# Designing a minibinder against a bacterial glutathione peroxidase

A tryptophan stands out among the surface loops of this bacterial glutathione peroxidase, a member of a family of peroxide-reducing enzymes. The surface around its indole ring was the target for a series of mutants of an 85-residue minibinder.

Target sequence: MPLPDLTLQRLDGTPYPLTQLAGKVVLVVNVASRCGFTPQYEGLETLYRELGPKGLVILGFPCNQFGQQEPGDADEIARFCSLDYPVTFPIMAKCDVNGEHAHPFYQWLKQQKPGFLGLENVKWNFTKFLIDRDGNVVERFAPQAKPESLAEQIREML

Starting binder sequence: GLLRILELIAELKRVLKPGDIVIDVDGDDITITVTLDENDFETIEQVFDIMNEMMRVDDHVKMDVRFEDGNIVFVIKMNLKYLLQ

The two are predicted to dock like this:
């Protein structure tokens, strides 16, 4: 299934067309700055630095729906991602991932790879979706799945 | 309300072993701590579902989750004052 014809919004408001992902392996992660899992930013950046030159893109989607753990505006989120956990992978504008106003990209991701017993809802911060070079969503990882544990599968897809 | 929270606590107790859950009550403050092996993905998923429902009951119910020594630790804090209205 090819990627949907969507243009994402970066944290700074500039567009990010999904066509930029053509031929890439993509890891999509909903993120938060005030979560006990926020240290996963470090593992994600390590993964991106190692595998980005080989065709991995990581997209971070700030989301406040789980425990209200991403309450800040775009400037606060940008500061956090540059100072507290310096990451170099793209960070998108804050969005909803569940409910009536869920971002269309997350509606598509959930439909492509539902969770346990076919339940589509994202359950917590740091849920991950893995997309292969052909645009197929091949895996959905639970929030507790550490970024470093995904490295072997991603290498096999690169 | 409080009744819905009590139902969700009962659900937690049903899916968890007795040693995996600690409930501390200090005045109006309730702290629920759940400790699970980080590889027990099915139980962890069930706990996320239950705790997400708890947070829908009242905006003052707060949850966090962290890794600790090969375990995942969930902490939910709530206050009876807000649950009773």
């Amino acid at each position: 299934m090819p990627l949907p014809d969507l243009t994402l919004q970066r944290l700074d408001g500039t567009p990010y067309p999904l066509t930029q992902l053509a031929g890439k392996v993509v890891l999509v992660v909903n993120v938060a700055s005030r979560c006990g899992f926020t240290p996963q930013y470090e593992g994600l950046e390590t993964l991106y630095r190692e595998l980005g030159p080989k065709g991995l893109v990581i997209l971070g989607f700030p989301c406040n729906q789980f425990g209200q753990q991403e309450p800040g505006d775009a400037d606060e989120i940008a500061r956090f991602c540059s100072l507290d956990y310096p990451v170099t992978f793209p960070i998108m504008a804050k969005c909803d991932v569940n409910g009536e106003h869920a971002h269309p990209f997350y509606q598509w991701l959930k439909q492509q790879k539902p969770g346990f017993l076919g339940l589509e809802n994202v359950k917590w911060n740091f849920t991950k979706f893995l997309i292969d070079r052909d645009g197929n969503v091949v895996e959905r990882f639970a929030p507790q799945a550490k970024p470093e544990s995904l490295a072997e599968q991603i290498r096999e897809m690169l | 309300g409080l009744l819905r929270i009590l139902e969700l606590i009962a659900e937690l107790k049903r899916v968890l072993k007795p040693g995996d859950i600690v409930i501390d009550v200090d005045g109006d403050d309730i702290t629920i701590t759940v400790t699970l092996d980080e590889n027990d993905f099915e139980t962890i998923e069930q706990v996320f579902d239950i705790m997400n429902e708890m947070m829908r009951v009242d905006d003052h119910v707060k949850m966090d989750v962290r890794f600790e020594d090969g375990n995942i630790v969930f902490v939910i804090k709530m206050n009876l004052k807000y649950l009773l209205q």

Helix 2 of the binder lay against that tryptophan, W124, and the target's K123, P143 and Q144. Strand 3 ran past the target's Q68, Q69, G36 and F37 toward K146. All structures described here, and all gains, losses and neutral effects, were computational estimates rather than measurements. Each mutant was compared with the parent sequence, meaning the best design up to that point.

1. I44K and M63K replaced two nonpolar binder residues: I44 in helix 2 touched the target's Q144, while M63 in strand 3 touched W124 and hydrogen-bonded through its backbone to Q69. With both lysines in the binder, predicted affinity fell sharply. The complex could not be modelled reliably. Burying charge was probably costly, although neither mutation could be blamed individually.

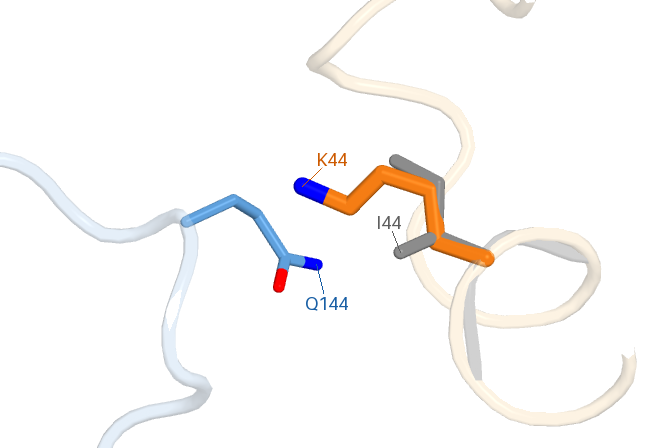
I44K laid onto the parent's pose near target Q144, with the old side chain gray, the new one orange and the target blue. These views use one predicted model apiece and draw its polar contacts as dashes; only those that persist from model to model count as bonds in the text.

2. D49A removed a helix 2 carboxylate that lay against the target's K123 in a salt bridge. In this mutant, the computed interaction was strongly disfavoured. No dependable binding arrangement emerged, suggesting that the charge pair helped anchor the helix.

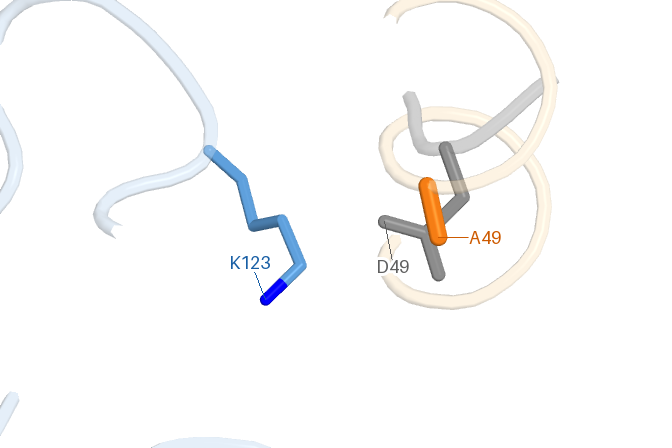
D49A beside target K123.

3. R66T and I72Y altered a strand 3 arginine touching the target's G36 and a strand 4 isoleucine touching Q144. The complex was predicted to form less readily. Its geometry was uncertain; the tyrosine may have crowded the interface, but the loss of arginine could also have mattered.

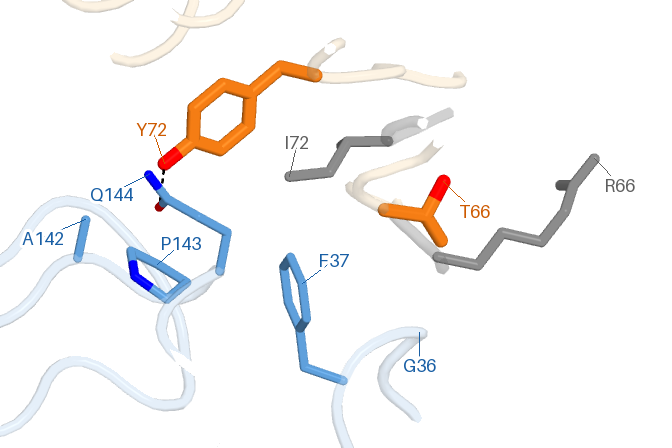
R66T and I72Y near target G36, F37 and Q144.

4. D64Y replaced a strand 3 aspartate that hydrogen-bonded to the target's Q69 and the backbone of G36. With tyrosine there, predicted affinity dropped steeply. The binder found no convincing placement, plausibly because a large ring could not reproduce the bonds of a compact carboxylate.

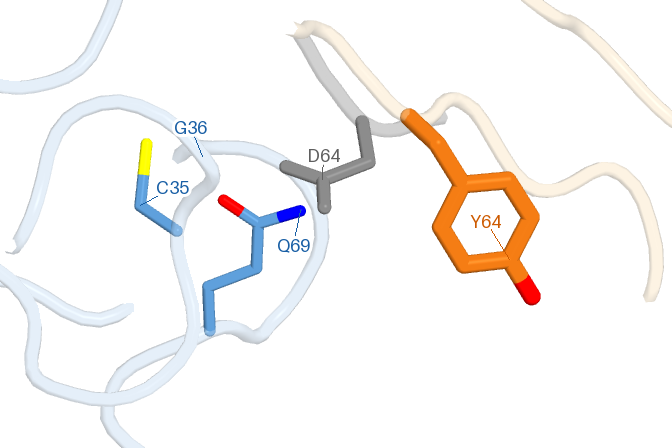
D64Y near target C35, G36 and Q69.

5. M63F put an aromatic ring where methionine met the target's W124. The modelled interaction was essentially unaffected, and the parent sequence was retained. Phenylalanine kept both the W124 contact and the backbone bond to Q69, so it apparently filled the same role.

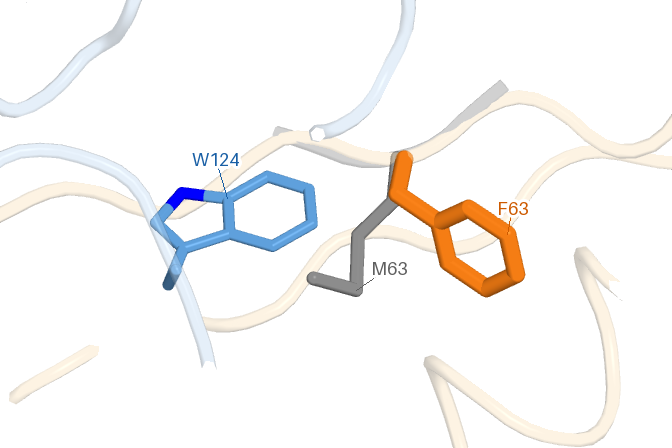
M63F beside target W124.

6. D64I exchanged the aspartate bonded to the target's G36 and Q69 for a branched hydrocarbon. The complex was expected to form far less readily. No reliable structure resulted. As isoleucine is smaller than tyrosine, lost polar bonding explained the two results better than bulk alone.

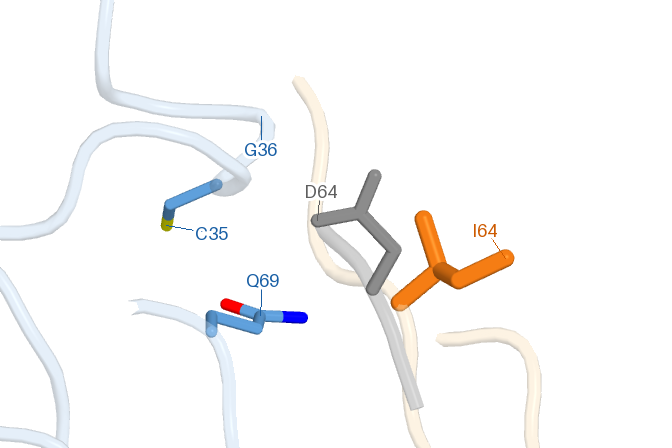
D64I near target C35, G36 and Q69.

7. E45Y replaced a helix 2 glutamate that formed a salt bridge with the target's K123. Predicted affinity fell. The binder's position was unresolved, and either the missing charge or the added bulk could have been responsible.

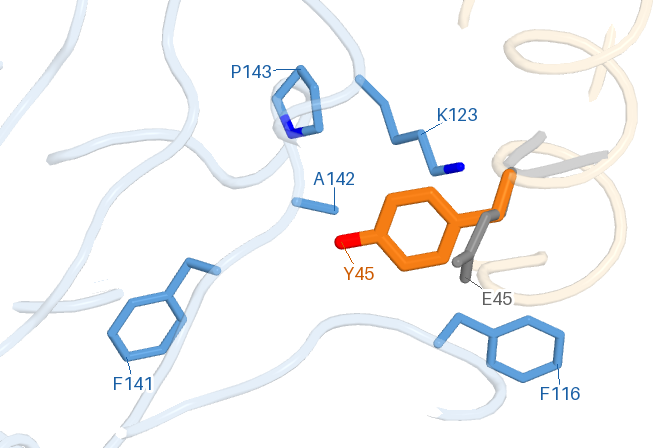
E45Y among target F116, K123, F141 and P143.

8. E45G removed the same salt-bridging side chain altogether. The computed interaction was about as favourable as before, and the parent sequence stayed. Glycine only grazed the target's K123, implying that the glutamate's bridge had contributed little overall and that tyrosine had suffered mainly from its size.

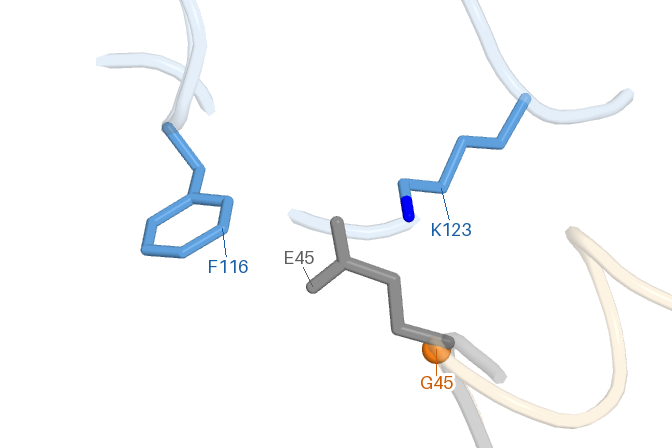
E45G near target F116 and K123.

9. E45D shortened that glutamate by one methylene while preserving its charge. The complex was predicted to form more readily, and this mutant became the parent sequence. Aspartate kept the salt bridge and also nestled against the target's K123. A shorter, less flexible acid may have paid less entropy to pair with the lysine.

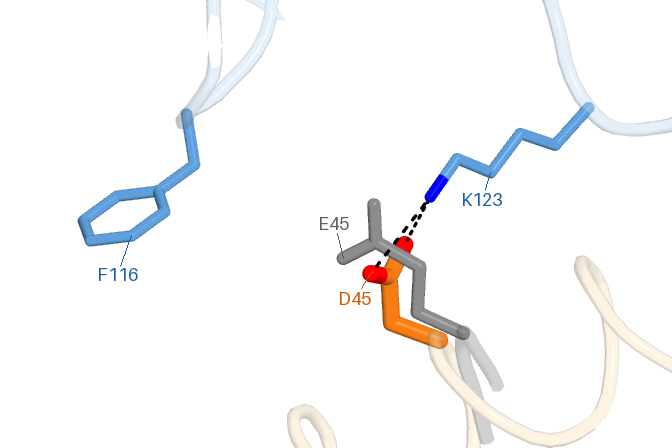
E45D near target F116 and K123.

10. D64N converted the carboxylate bonded to the target's G36 and Q69 into a neutral amide. Predicted affinity declined. Asparagine held G36 but released Q69; elsewhere, binder D45 gained contact with target F116, and binder F48 lost contact with K123. Together with the tyrosine and isoleucine results, this suggested a preference for the carboxylate itself.

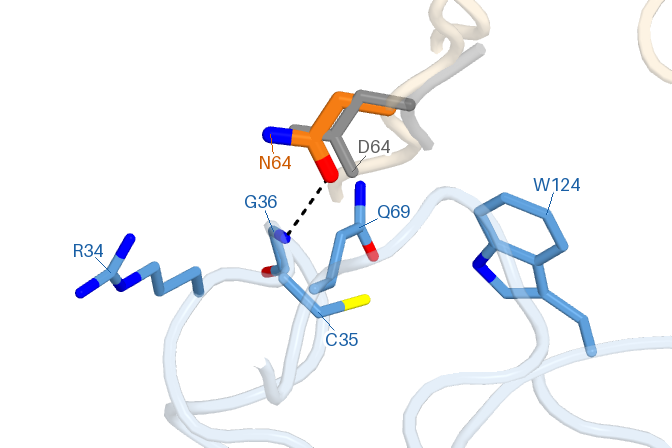
D64N among target R34, C35, G36 and Q69.

11. V65A trimmed a strand 3 valine that touched the target's F37 and W124 and shared a backbone hydrogen bond with G36. The modelled interaction was favoured, and the mutation joined the parent sequence. Of those contacts, alanine retained only F37 in this model, and binder F48 lost contact with K123. The contacts did not explain the gain.

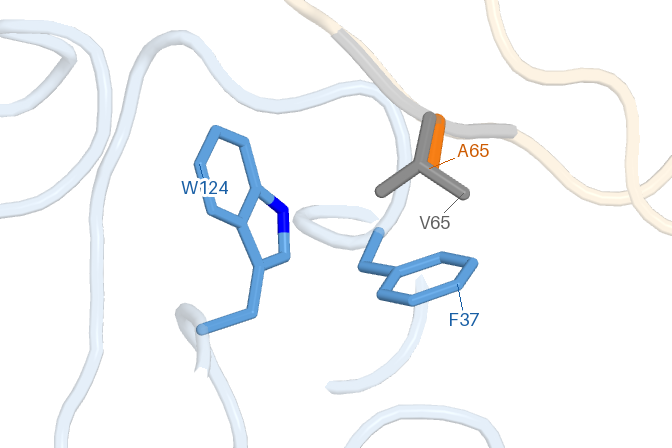
V65A beside target F37 and W124.

12. K62Y and D64N changed a strand 3 lysine hydrogen-bonded to the target's Q68 and the aspartate bonded to G36 and Q69. The complex was expected to form less readily. Tyrosine made no lasting contact, whereas asparagine this time kept both partners. D64N had been unfavourable alone, so the effect of K62Y remained unclear.

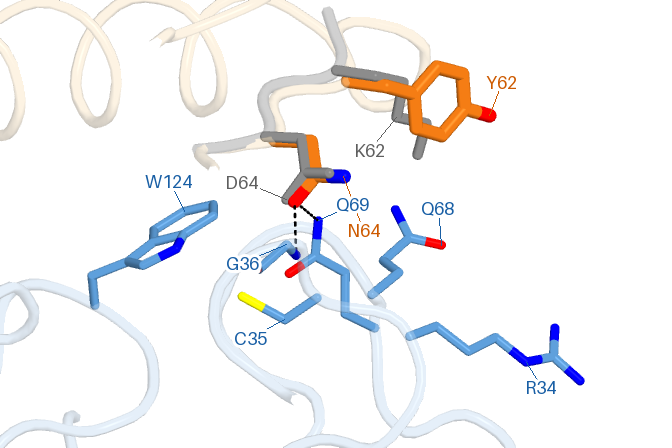
K62Y and D64N near target G36, Q68 and Q69.

13. I72V shortened the strand 4 isoleucine, which in this parent touched the target's F37 and Q144. Predicted affinity rose, and valine was carried forward. It touched the same residues, so the contacts offered no explanation, though a smaller side chain may have fitted more easily.

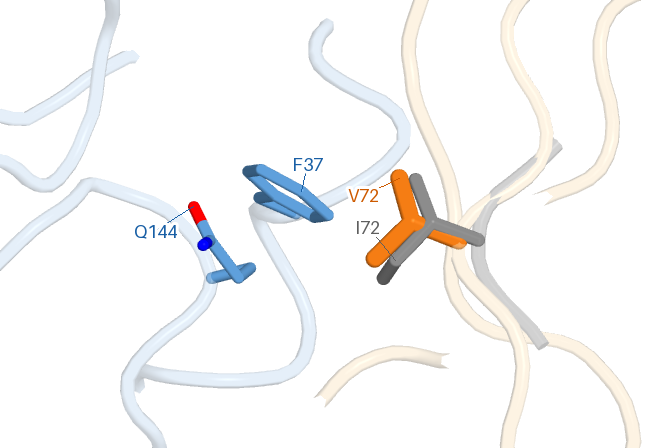
I72V beside target F37 and Q144.

14. E38L and F67G replaced a loop glutamate salt-bridged to the target's K146 and a strand 3 phenylalanine resting against F37, Q40, Q144 and K146. The computed interaction was heavily disfavoured. Leucine touched Q144, and glycine scarcely reached F37. Binder F41 also lost Q144, while A65 lost a backbone bond to F37 and V72 its contact with that residue. Removing the charge pair and ring together probably loosened this end of the interface.

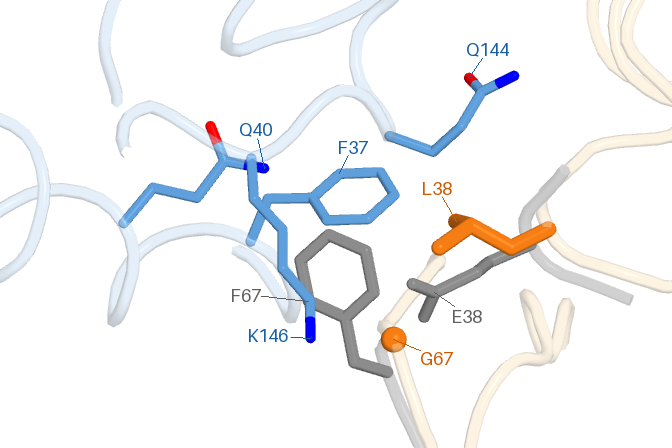
E38L and F67G near target F37, Q40, Q144 and K146.

15. M55H in helix 2 and M63P in strand 3 replaced two methionines that touched the target's W124. The complex was predicted to form more readily, and both mutations entered the parent sequence. Histidine lay against G67 and Q68, while proline touched G67 and W124 and kept the backbone bond to Q69. Binder M51 now reached W124, and binder D59 hydrogen-bonded to Q68. Broader coverage of this target loop may have helped, but neither mutation was tested alone.

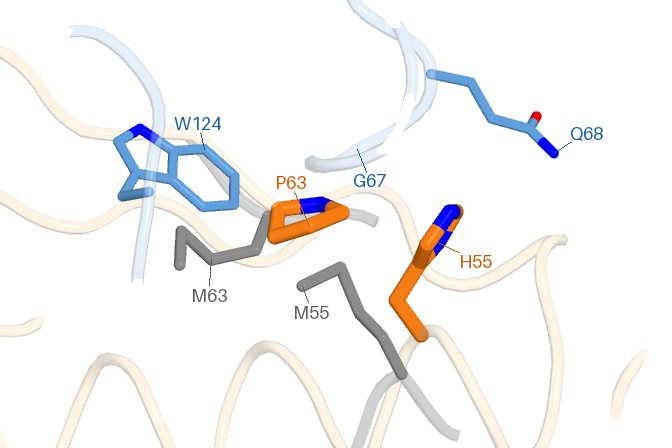
M55H and M63P near target G67, Q68 and W124.

16. D59G removed the binder loop side chain newly bonded to the target's Q68. Predicted affinity held roughly steady, and the parent sequence was kept. Glycine made only glancing contact with Q68, suggesting that the hydrogen bond had been worth little.

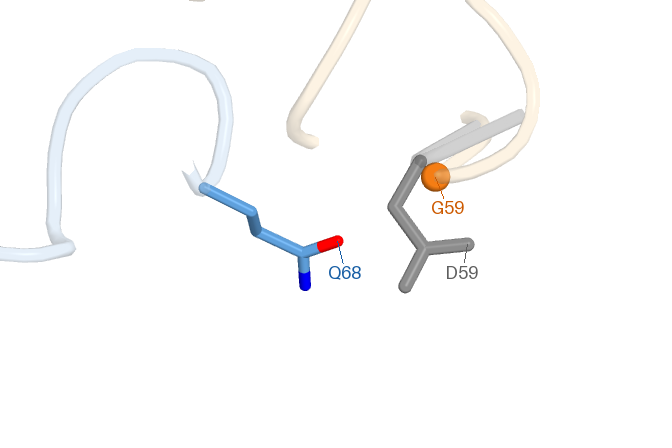
D59G beside target Q68.

17. F67E put an acid in place of the ring that contacted the target's F37, Q40, Q144 and K146. The modelled interaction was largely unaffected, so phenylalanine stayed. Glutamate lay against K146 in a salt bridge, binder E38 gained a backbone bond to Q144, and D45 reached F116. Meanwhile, binder F41, D59 and V72 lost contact with Q144, Q68 and F37, respectively. Gains and losses apparently balanced.

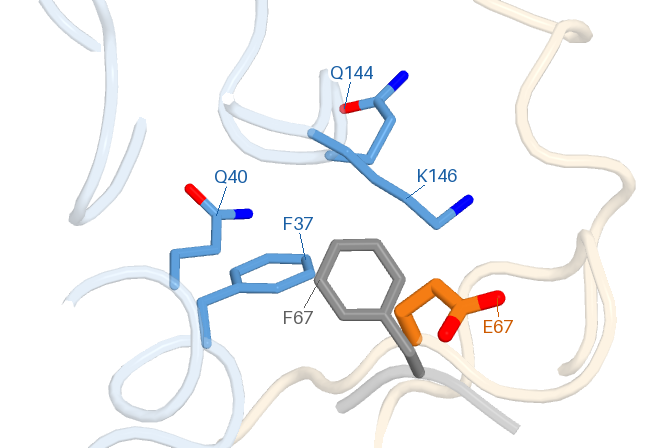
F67E among target F37, Q40, Q144 and K146.

The best design overall was mutant 15, which carried E45D, M55H, M63P, V65A and I72V and was predicted to bind far better than the start.

Final binder sequence: GLLRILELIAELKRVLKPGDIVIDVDGDDITITVTLDENDFETIDQVFDIMNEMHRVDDHVKPDARFEDGNVVFVIKMNLKYLLQ

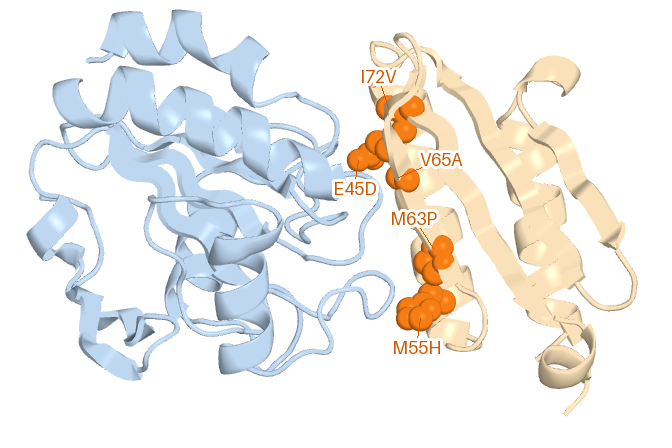
The final complex, with the target pale blue, the binder pale orange and side chains that differ from the start as orange spheres.

For this target, the predictions favoured nonpolar cover for W124, supplied by binder F48, M51 and P63, and short acids at positions 45 and 49 facing K123, whose backbone was bonded by binder N52. Along strand 3, they favoured aspartate at 64 over every replacement tried, and a small alanine at 65, whose backbone paired with the target's G36 and F37 in the final model. Binder H55 and P63 were favoured as a pair beside the target's G67. Around Q144 and K146, the preferred binder offered nonpolar F41, I44 and V72, acidic E38, and either phenylalanine or glutamate at 67. The predictions argued against neutralising 49 or 64 and against a bulky ring at 45. They also disfavoured lysines at both 44 and 63, threonine at 66 with tyrosine at 72, and removing the acid at 38 together with the ring at 67.